# Side-chain changes in a nanobody against the BAG3 BAG domain

The target is the BAG domain of human BAG family molecular chaperone regulator 3.

Target sequence: GVLKVEAILEKVQGLEQAVDNFEGKKTDKKYLMIEEYLTKELLALDSVDPEGRADVRQARRDGVRKVQTILEKLEQKA

Starting nanobody, numbered sequentially along the chain: QVQLQESGGGLVQPGSSLRLSCAASGFDLSSYFMHWVRQAPGKGPEWVSIIFRLSGETNYATSVKGRFSISRDNPSKTLYLQMNSLRPEDSAVYYCARGSFYRLLLELRRGLDYRGQGTQVTVSS

The two are predicted to dock like this:
């Protein structure tokens, strides 16, 4: 539920820091690794079962939006 | 120019296996996340599977996990979907797609914008 989303977003917090500090090109292995790690977390968020609960569905939606924003930031920096 | 062409679909009985192929031209498969997506009549498109460009890691929709397997052969520029233990609810037109998961997810919500024509899979007794 909501706790599952929160656990995923804790992992994302470290990845956001890596994105903020990133300097380089889209072909750099560091870029590709950050992109793949964030994509794994996005897949995890997308797979969270809301079990018919509006609060879980909203938390999932907000989490997906946050990860999407971070991925857009990474793409813009490279 | 980028092109994707799906093949390998057909009419099969429940419990059967099929292997779909996606021939890519104009790019290297290992340079992109690659996906399978399907669309059943009267339903919206459904994401099925991803293979990661760098690690080669794979992931699946819950509905197909344990039954379907995505793979690629980079020299032949071919993406595959092995489908085992097929069920009537797997009947759909299957498409391969290139790109990031989050962009593909947005495109699914707004309709299908895939590069191939798709291949029909029908599972019926």
């Amino acid at each position: 539920g909501v706790l599952k989303v929160e656990a995923i977003l804790e992992k994302v917090q470290g990845l956001e820091q890596a994105v903020d500090n990133f300097e380089g090109k889209k072909t750099d292995k560091k870029y590709l690794m950050i992109e793949e790690y964030l994509t794994k977390e996005l897949l995890a968020l997308d797979s969270v079962d809301p079990e018919g609960r509006a609060d879980v569905r909203q938390a999932r939606r907000d989490g997906v939006r946050k990860v999407q924003t971070i991925l857009e930031k990474l793409e813009q920096k490279a | 120019q980028v092109q994707l062409q799906e093949s390998g679909g057909g009419l099969v009985q429940p419990g059967s296996s099929l292997r779909l192929s996606c021939a890519a031209s104009g790019f290297d498969l290992s340079s992109y996340f690659m996906h399978w997506v399907r669309q059943a009549p009267g339903k919206g498109p459904e994401w099925v599977s991803i293979i990661f460009r760098l690690s080669g890691e794979t992931n699946y929709a819950t509905s197909v996990k344990g039954r379907f397997s995505i793979s690629r052969d980079n020299p032949s520029k071919t993406l595959y979907l092995q489908m085992n233990s097929l069920r009537p609810e797997d009947s759909a037109v299957y498409y391969c797609a290139r790109g990031s998961f989050y962009r593909l997810l947005l495109e699914l919500r707004r309709g299908l914008d895939y590069r191939g024509q798709g291949t029909q899979v029908t599972v019926s007794s």

All structures and binding effects here are predicted by a model, and none is an experimental result.

## Round 1: N59→F + Y102→T

Binder N59 in CDR2 rests against target L43, and Y102 in CDR3 against target Q68 and L71. What happens when one gains a ring and the other loses one?

Prediction: The pair is predicted to be tolerated, and the starting design stays. F59 touches target K40 as well as L43, while T102 replaces its packing with a hydrogen bond to Q68. A gain may offset a loss.

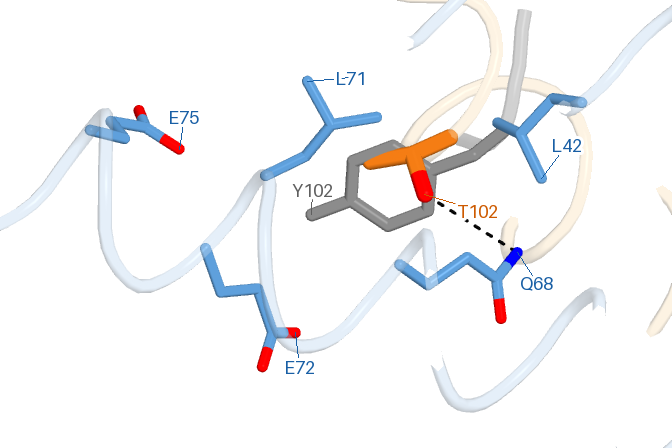
Y102→T, with the old side chain gray, the new one orange, and target residues including Q68 and L71 blue. In every panel, a dashed line is a polar contact in that particular model; the text follows the consensus of the predictions, so the two can differ.

## Round 2: R103→K + L106→R

In CDR3, R103 forms a salt bridge with target E75, and L106 grazes target Q68. How do lysine and arginine fare in their places?

Prediction: This variant is predicted to bind more tightly and becomes the best design so far. K103 keeps the bridge, while R106 lies against Q68 and pairs with target E72. A positive charge plausibly suits this acidic stretch of helix, though this round cannot separate the changes.

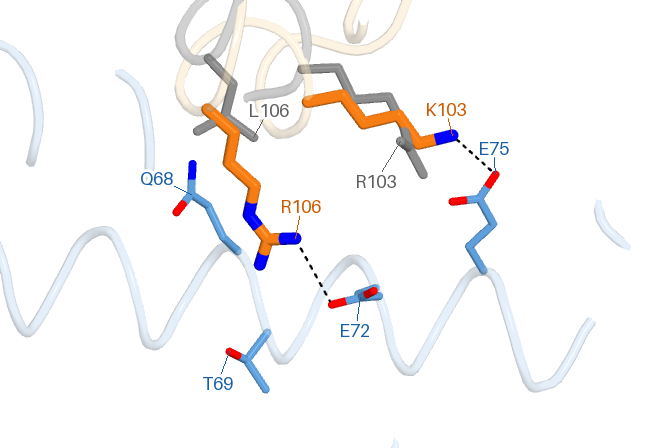
R103→K + L106→R with target Q68, E72 and E75.

## Round 3: K103→R

Binder K103 pairs with target E75. Does restoring arginine alone matter?

Prediction: Predicted affinity holds steady, and K103 stays. Arginine makes the same salt bridge, which points to L106→R as the source of the previous gain.

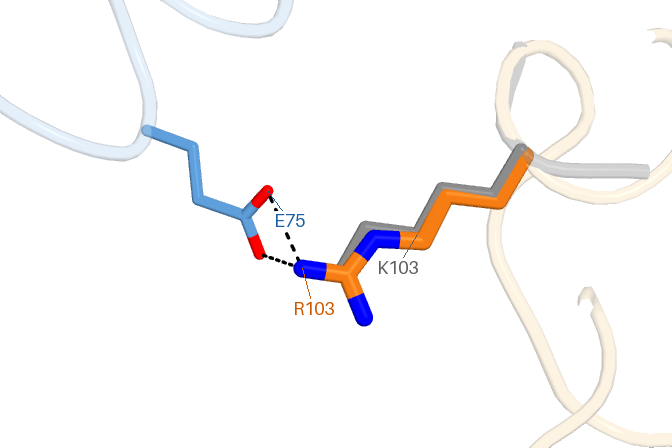
K103→R beside target E75.

## Round 4: R53→Y

R53 in CDR2 touches target L32 and forms a salt bridge with E35. What does an uncharged tyrosine do here?

Prediction: The variant is about as likely to bind, by the model, and R53 remains. Y53 contacts target L32 and E36 and hydrogen-bonds to both and to E35, perhaps making up for the lost charge pair.

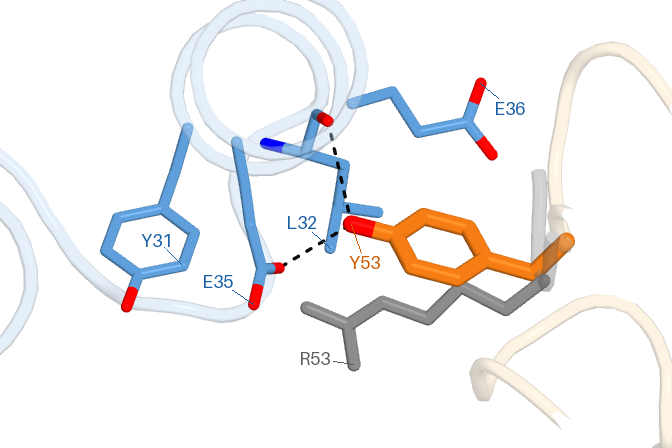
R53→Y with target L32, E35 and E36.

## Round 5: L105→Y + R106→S

In CDR3, L105 lies against target L42 and D46, while R106 engages target Q68 and E72. What follows when both take hydroxyl-bearing side chains?

Prediction: Little changes in predicted affinity, and neither change is kept. Y105 hydrogen-bonds to D46 and touches target V64, and S106 hydrogen-bonds to Q68. These contacts may compensate for the missing E72 bridge.

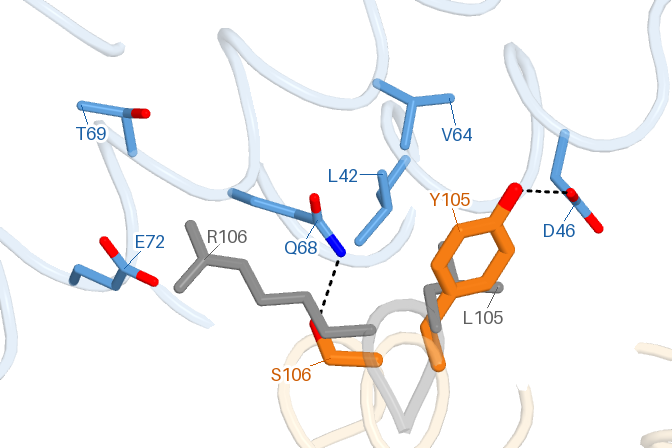
L105→Y + R106→S with target D46, V64, Q68 and E72.

## Round 6: S55→Y

S55 in CDR2 makes backbone and side-chain hydrogen bonds to target E36. How does a much larger residue fare?

Prediction: Tyrosine is predicted to be tolerated but is not adopted. It has no lasting target contact, and binder L54 loses contacts too. Binder R53 gains a salt bridge to E36, possibly balancing the losses.

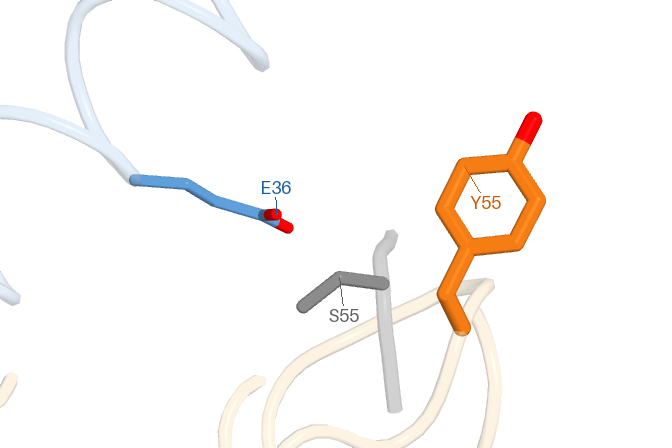
S55→Y beside target E36.

## Round 7: F33→Y + R109→E

F33 in CDR1 sits against target E35, E36 and T39, whereas R109 in CDR3 has no stable partner on the target. What comes of adding a hydroxyl to one and reversing the other's charge?

Prediction: Together they are predicted to boost binding, and both carry forward. Y33 leaves T39 but hydrogen-bonds to E35, a sensible match of donor and carboxylate. E109 makes no lasting contact, yet its contribution cannot be excluded.

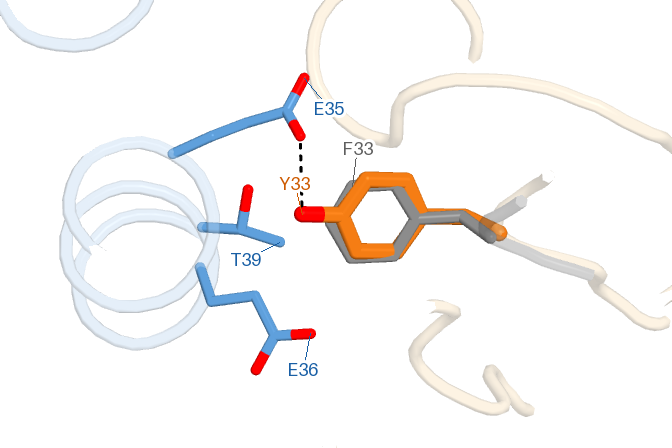
F33→Y with target E35, E36 and T39.

## Round 8: K103→R + R106→L

Binder K103 pairs with target E75, and R106 with E72 while touching Q68. What if both revert to their starting residues?

Prediction: Predicted affinity decreases, so the best design so far stands. R103 holds E75, but L106 only brushes target R65, Q68 and E72. Given round 3, the lost E72 bridge is the likelier cause, despite a new bridge from binder E109 to R65.

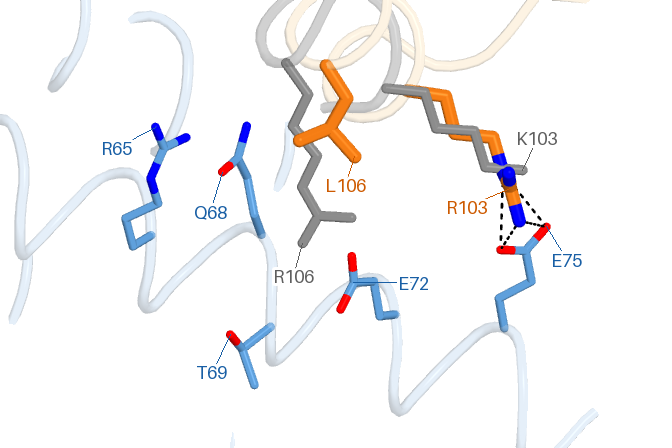
K103→R + R106→L with target R65, Q68, E72 and E75.

## Round 9: D113→F

D113 in CDR3 makes no persistent contact with the target. Does exchanging its charge for an aromatic ring matter?

Prediction: The change is predicted to be advantageous and joins the best design so far. F113 also lacks a steady target partner, so the contacts do not explain the gain.

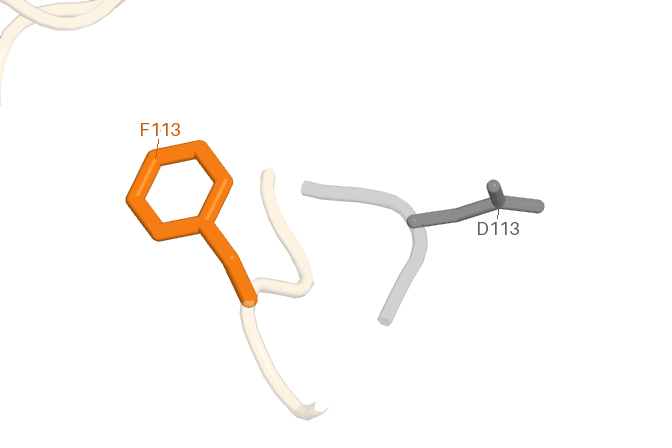
D113→F, with the old binder laid onto the new pose and no target residue near enough to draw.

## Round 10: Y102→I

Binder Y102 now lies against target Q68, L71 and E72, with a backbone hydrogen bond to Q68 and a hydrogen bond to E75. How does isoleucine compare?

Prediction: This variant is predicted to bind far more weakly, and Y102 stays. I102 touches target L42, Q68 and L71 without either hydrogen bond, and binder K103 loses its E75 bridge. The site may need polar bonding alongside packing, which even threonine offers in round 1.

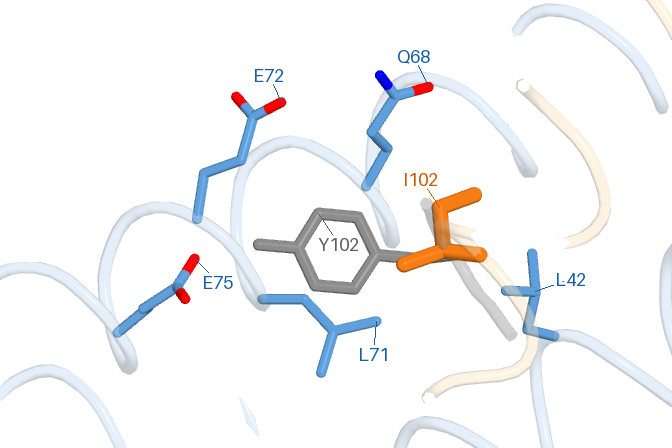
Y102→I with target L42, Q68, L71 and E75.

## Round 11: Y33→F + K103→R

Binder Y33 touches target E35 and E36 and hydrogen-bonds to E35, while K103 pairs with target E75. What do these conservative swaps do?

Prediction: They are predicted to diminish binding and are dropped. The ring's packing and the salt bridge survive, but the E35 hydrogen bond goes. Since K103→R alone is neutral in an earlier design, the missing hydroxyl is the likelier cause.

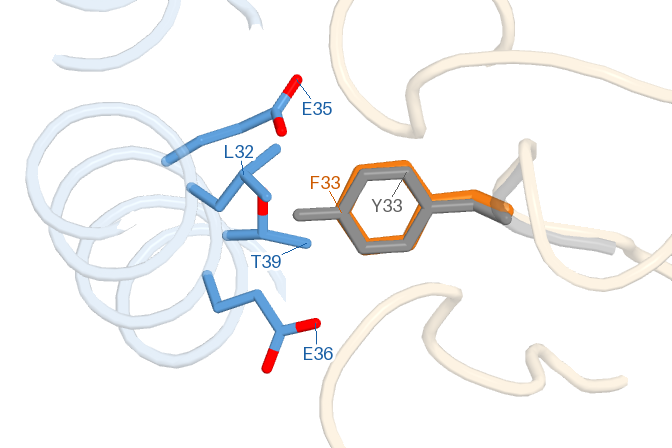
Y33→F with target L32, E35, E36 and T39.

## Round 12: F52→W + Y102→W

F52 in CDR2 nestles among target E36, T39, K40 and L43, and binder Y102 meets target Q68, L71, E72 and E75. What is the effect of enlarging both rings?

Prediction: The variant is much less likely to bind, by the model, and is set aside. W52 keeps the same neighbours, but W102 loses Q68 and the E75 hydrogen bond, and binder Y33 loses its hold on target E35 and E36. Extra bulk may disturb the fit, though neither change can be blamed alone.

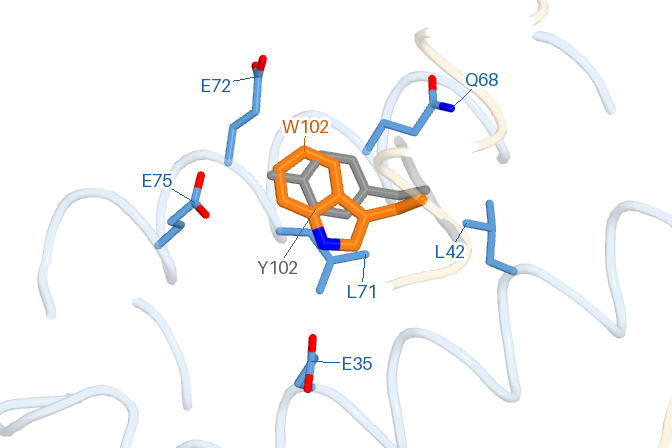
Y102→W with target Q68, L71, E72 and E75.

## Round 13: E57→Q

E57 in CDR2 leans on target K40 and forms a salt bridge with it. How does a neutral amide compare?

Prediction: Predicted affinity is essentially unchanged, and E57 remains. Q57 hydrogen-bonds to K40, suggesting that a polar partner is enough.

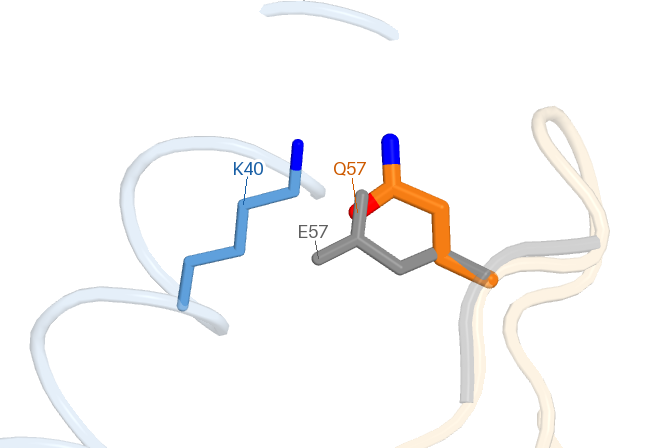
E57→Q beside target K40.

## Round 14: Y102→H + R106→L

Binder Y102 covers target L71 and hydrogen-bonds to Q68 and E75, while R106 pairs with target E72. What happens with histidine and leucine?

Prediction: The combination is predicted to be tolerated, without displacing the best design so far. H102 preserves those hydrogen bonds and the L71 contact, consistent with a preference for a polar ring. L106 rests on Q68, and a bridge from binder E109 to target R65 appears. That bridge also forms in round 8, so it cannot alone explain why losing R106 is tolerated here.

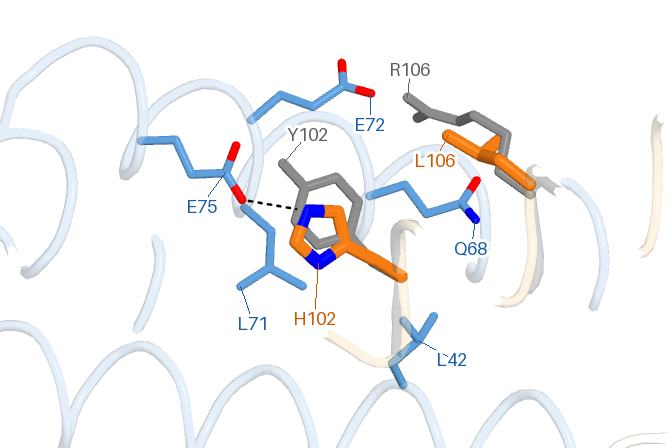
Y102→H + R106→L with target Q68, L71, E72 and E75.

## Round 15: K103→R + E109→R

Binder K103 pairs with target E75, and E109 now skims target V64 and Q68. What if both become arginine?

Prediction: The pair is predicted to be damaging and is not kept. R103 retains its bridge, R109 grazes target D46 and V64, and binder Y102 loses Q68. With round 3 in mind, position 109 may act indirectly, through charge or loop placement.

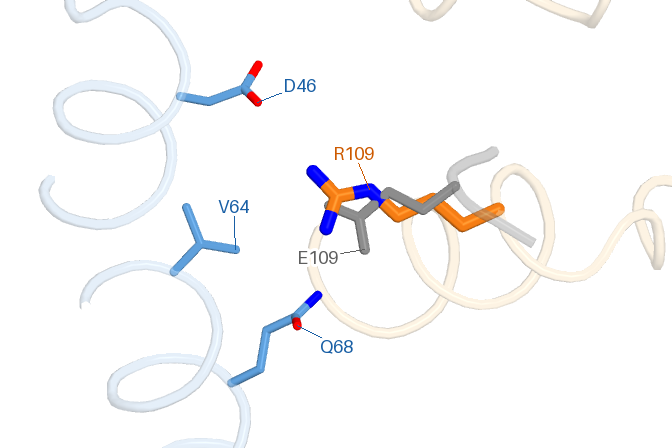
E109→R with target D46, V64 and Q68.

## Round 16: L54→K + K103→H

L54 in CDR2 lies over target L32, M33 and E36, with a backbone hydrogen bond to E36, and binder K103 pairs with target E75. How do lysine and histidine fare?

Prediction: Predicted affinity decreases, and both changes are discarded. K54 has no stable target contact, binder S55 loses its bonds to E36, and H103 offers E75 only a hydrogen bond. Lost nonpolar packing, the lost charge pair or both could be responsible.

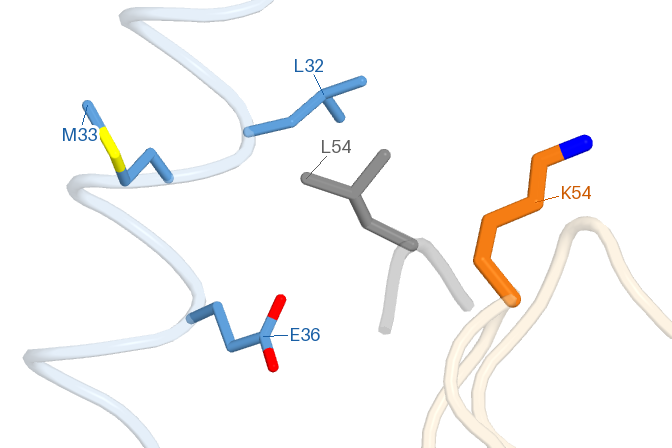
L54→K with target L32, M33 and E36.

## Round 17: F101→Y + R106→L

F101 in CDR3 sits on target L42 and L43, and binder R106 pairs with target E72. What results from adding a hydroxyl and removing that charge?

Prediction: The variant is predicted to bind more weakly and is not carried forward. Y101 keeps both leucine contacts and hydrogen-bonds to target D46. L106 touches target Q68, binder Y102 loses Q68, and the E72 bridge disappears. These losses may outweigh the new bond, but the changes are not separated.

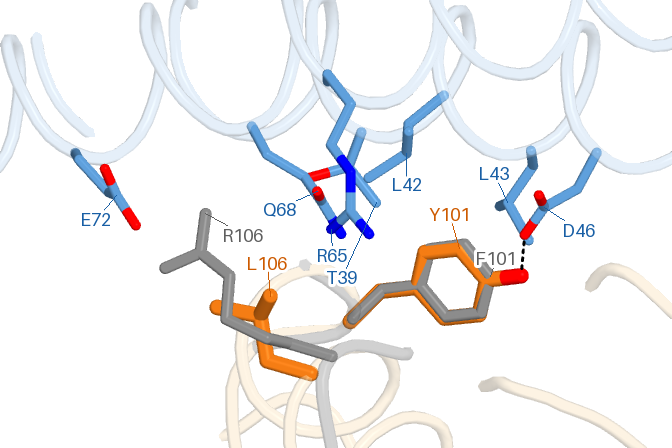
F101→Y + R106→L with target L42, L43, D46, Q68 and E72.

## F33→Y + R103→K + L106→R + R109→E + D113→F

The best design overall comes from round 9. It is predicted to bind far more tightly than the start, with a confidently modelled interface.

Final sequence: QVQLQESGGGLVQPGSSLRLSCAASGFDLSSYYMHWVRQAPGKGPEWVSIIFRLSGETNYATSVKGRFSISRDNPSKTLYLQMNSLRPEDSAVYYCARGSFYKLLRELERGLFYRGQGTQVTVSS

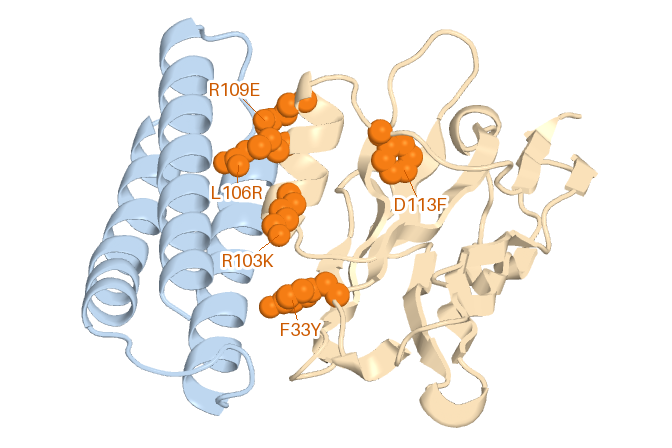
The final complex, with the target pale blue, the binder pale orange and side chains that differ from the start as orange spheres.

## What this target wants from a binder

The predictions favor hydrogen-bond donors and positive charges facing the target's helical glutamates: binder Y33 at E35, R106 at E72, and lysine or arginine at 103 opposite E75. Binder position 102 appears to prefer a polar ring that covers target L71 and bonds to E75, with histidine a possible alternative to tyrosine.

Nonpolar binder residues carry the modelled packing: W47, F52, F101 and L105 around target L42 and L43, and L54 on target L32 and M33. Binder positions 53, 55 and 57 each tolerate the polar replacement tried. F113 and probably E109 are favored despite little direct contact.

The predictions argue most clearly against isoleucine at binder position 102 and tryptophans at 52 and 102 together. They also disfavor L54→K + K103→H and, on evidence from paired changes, suggest caution about removing the Y33 hydroxyl, restoring R109 or giving up R106.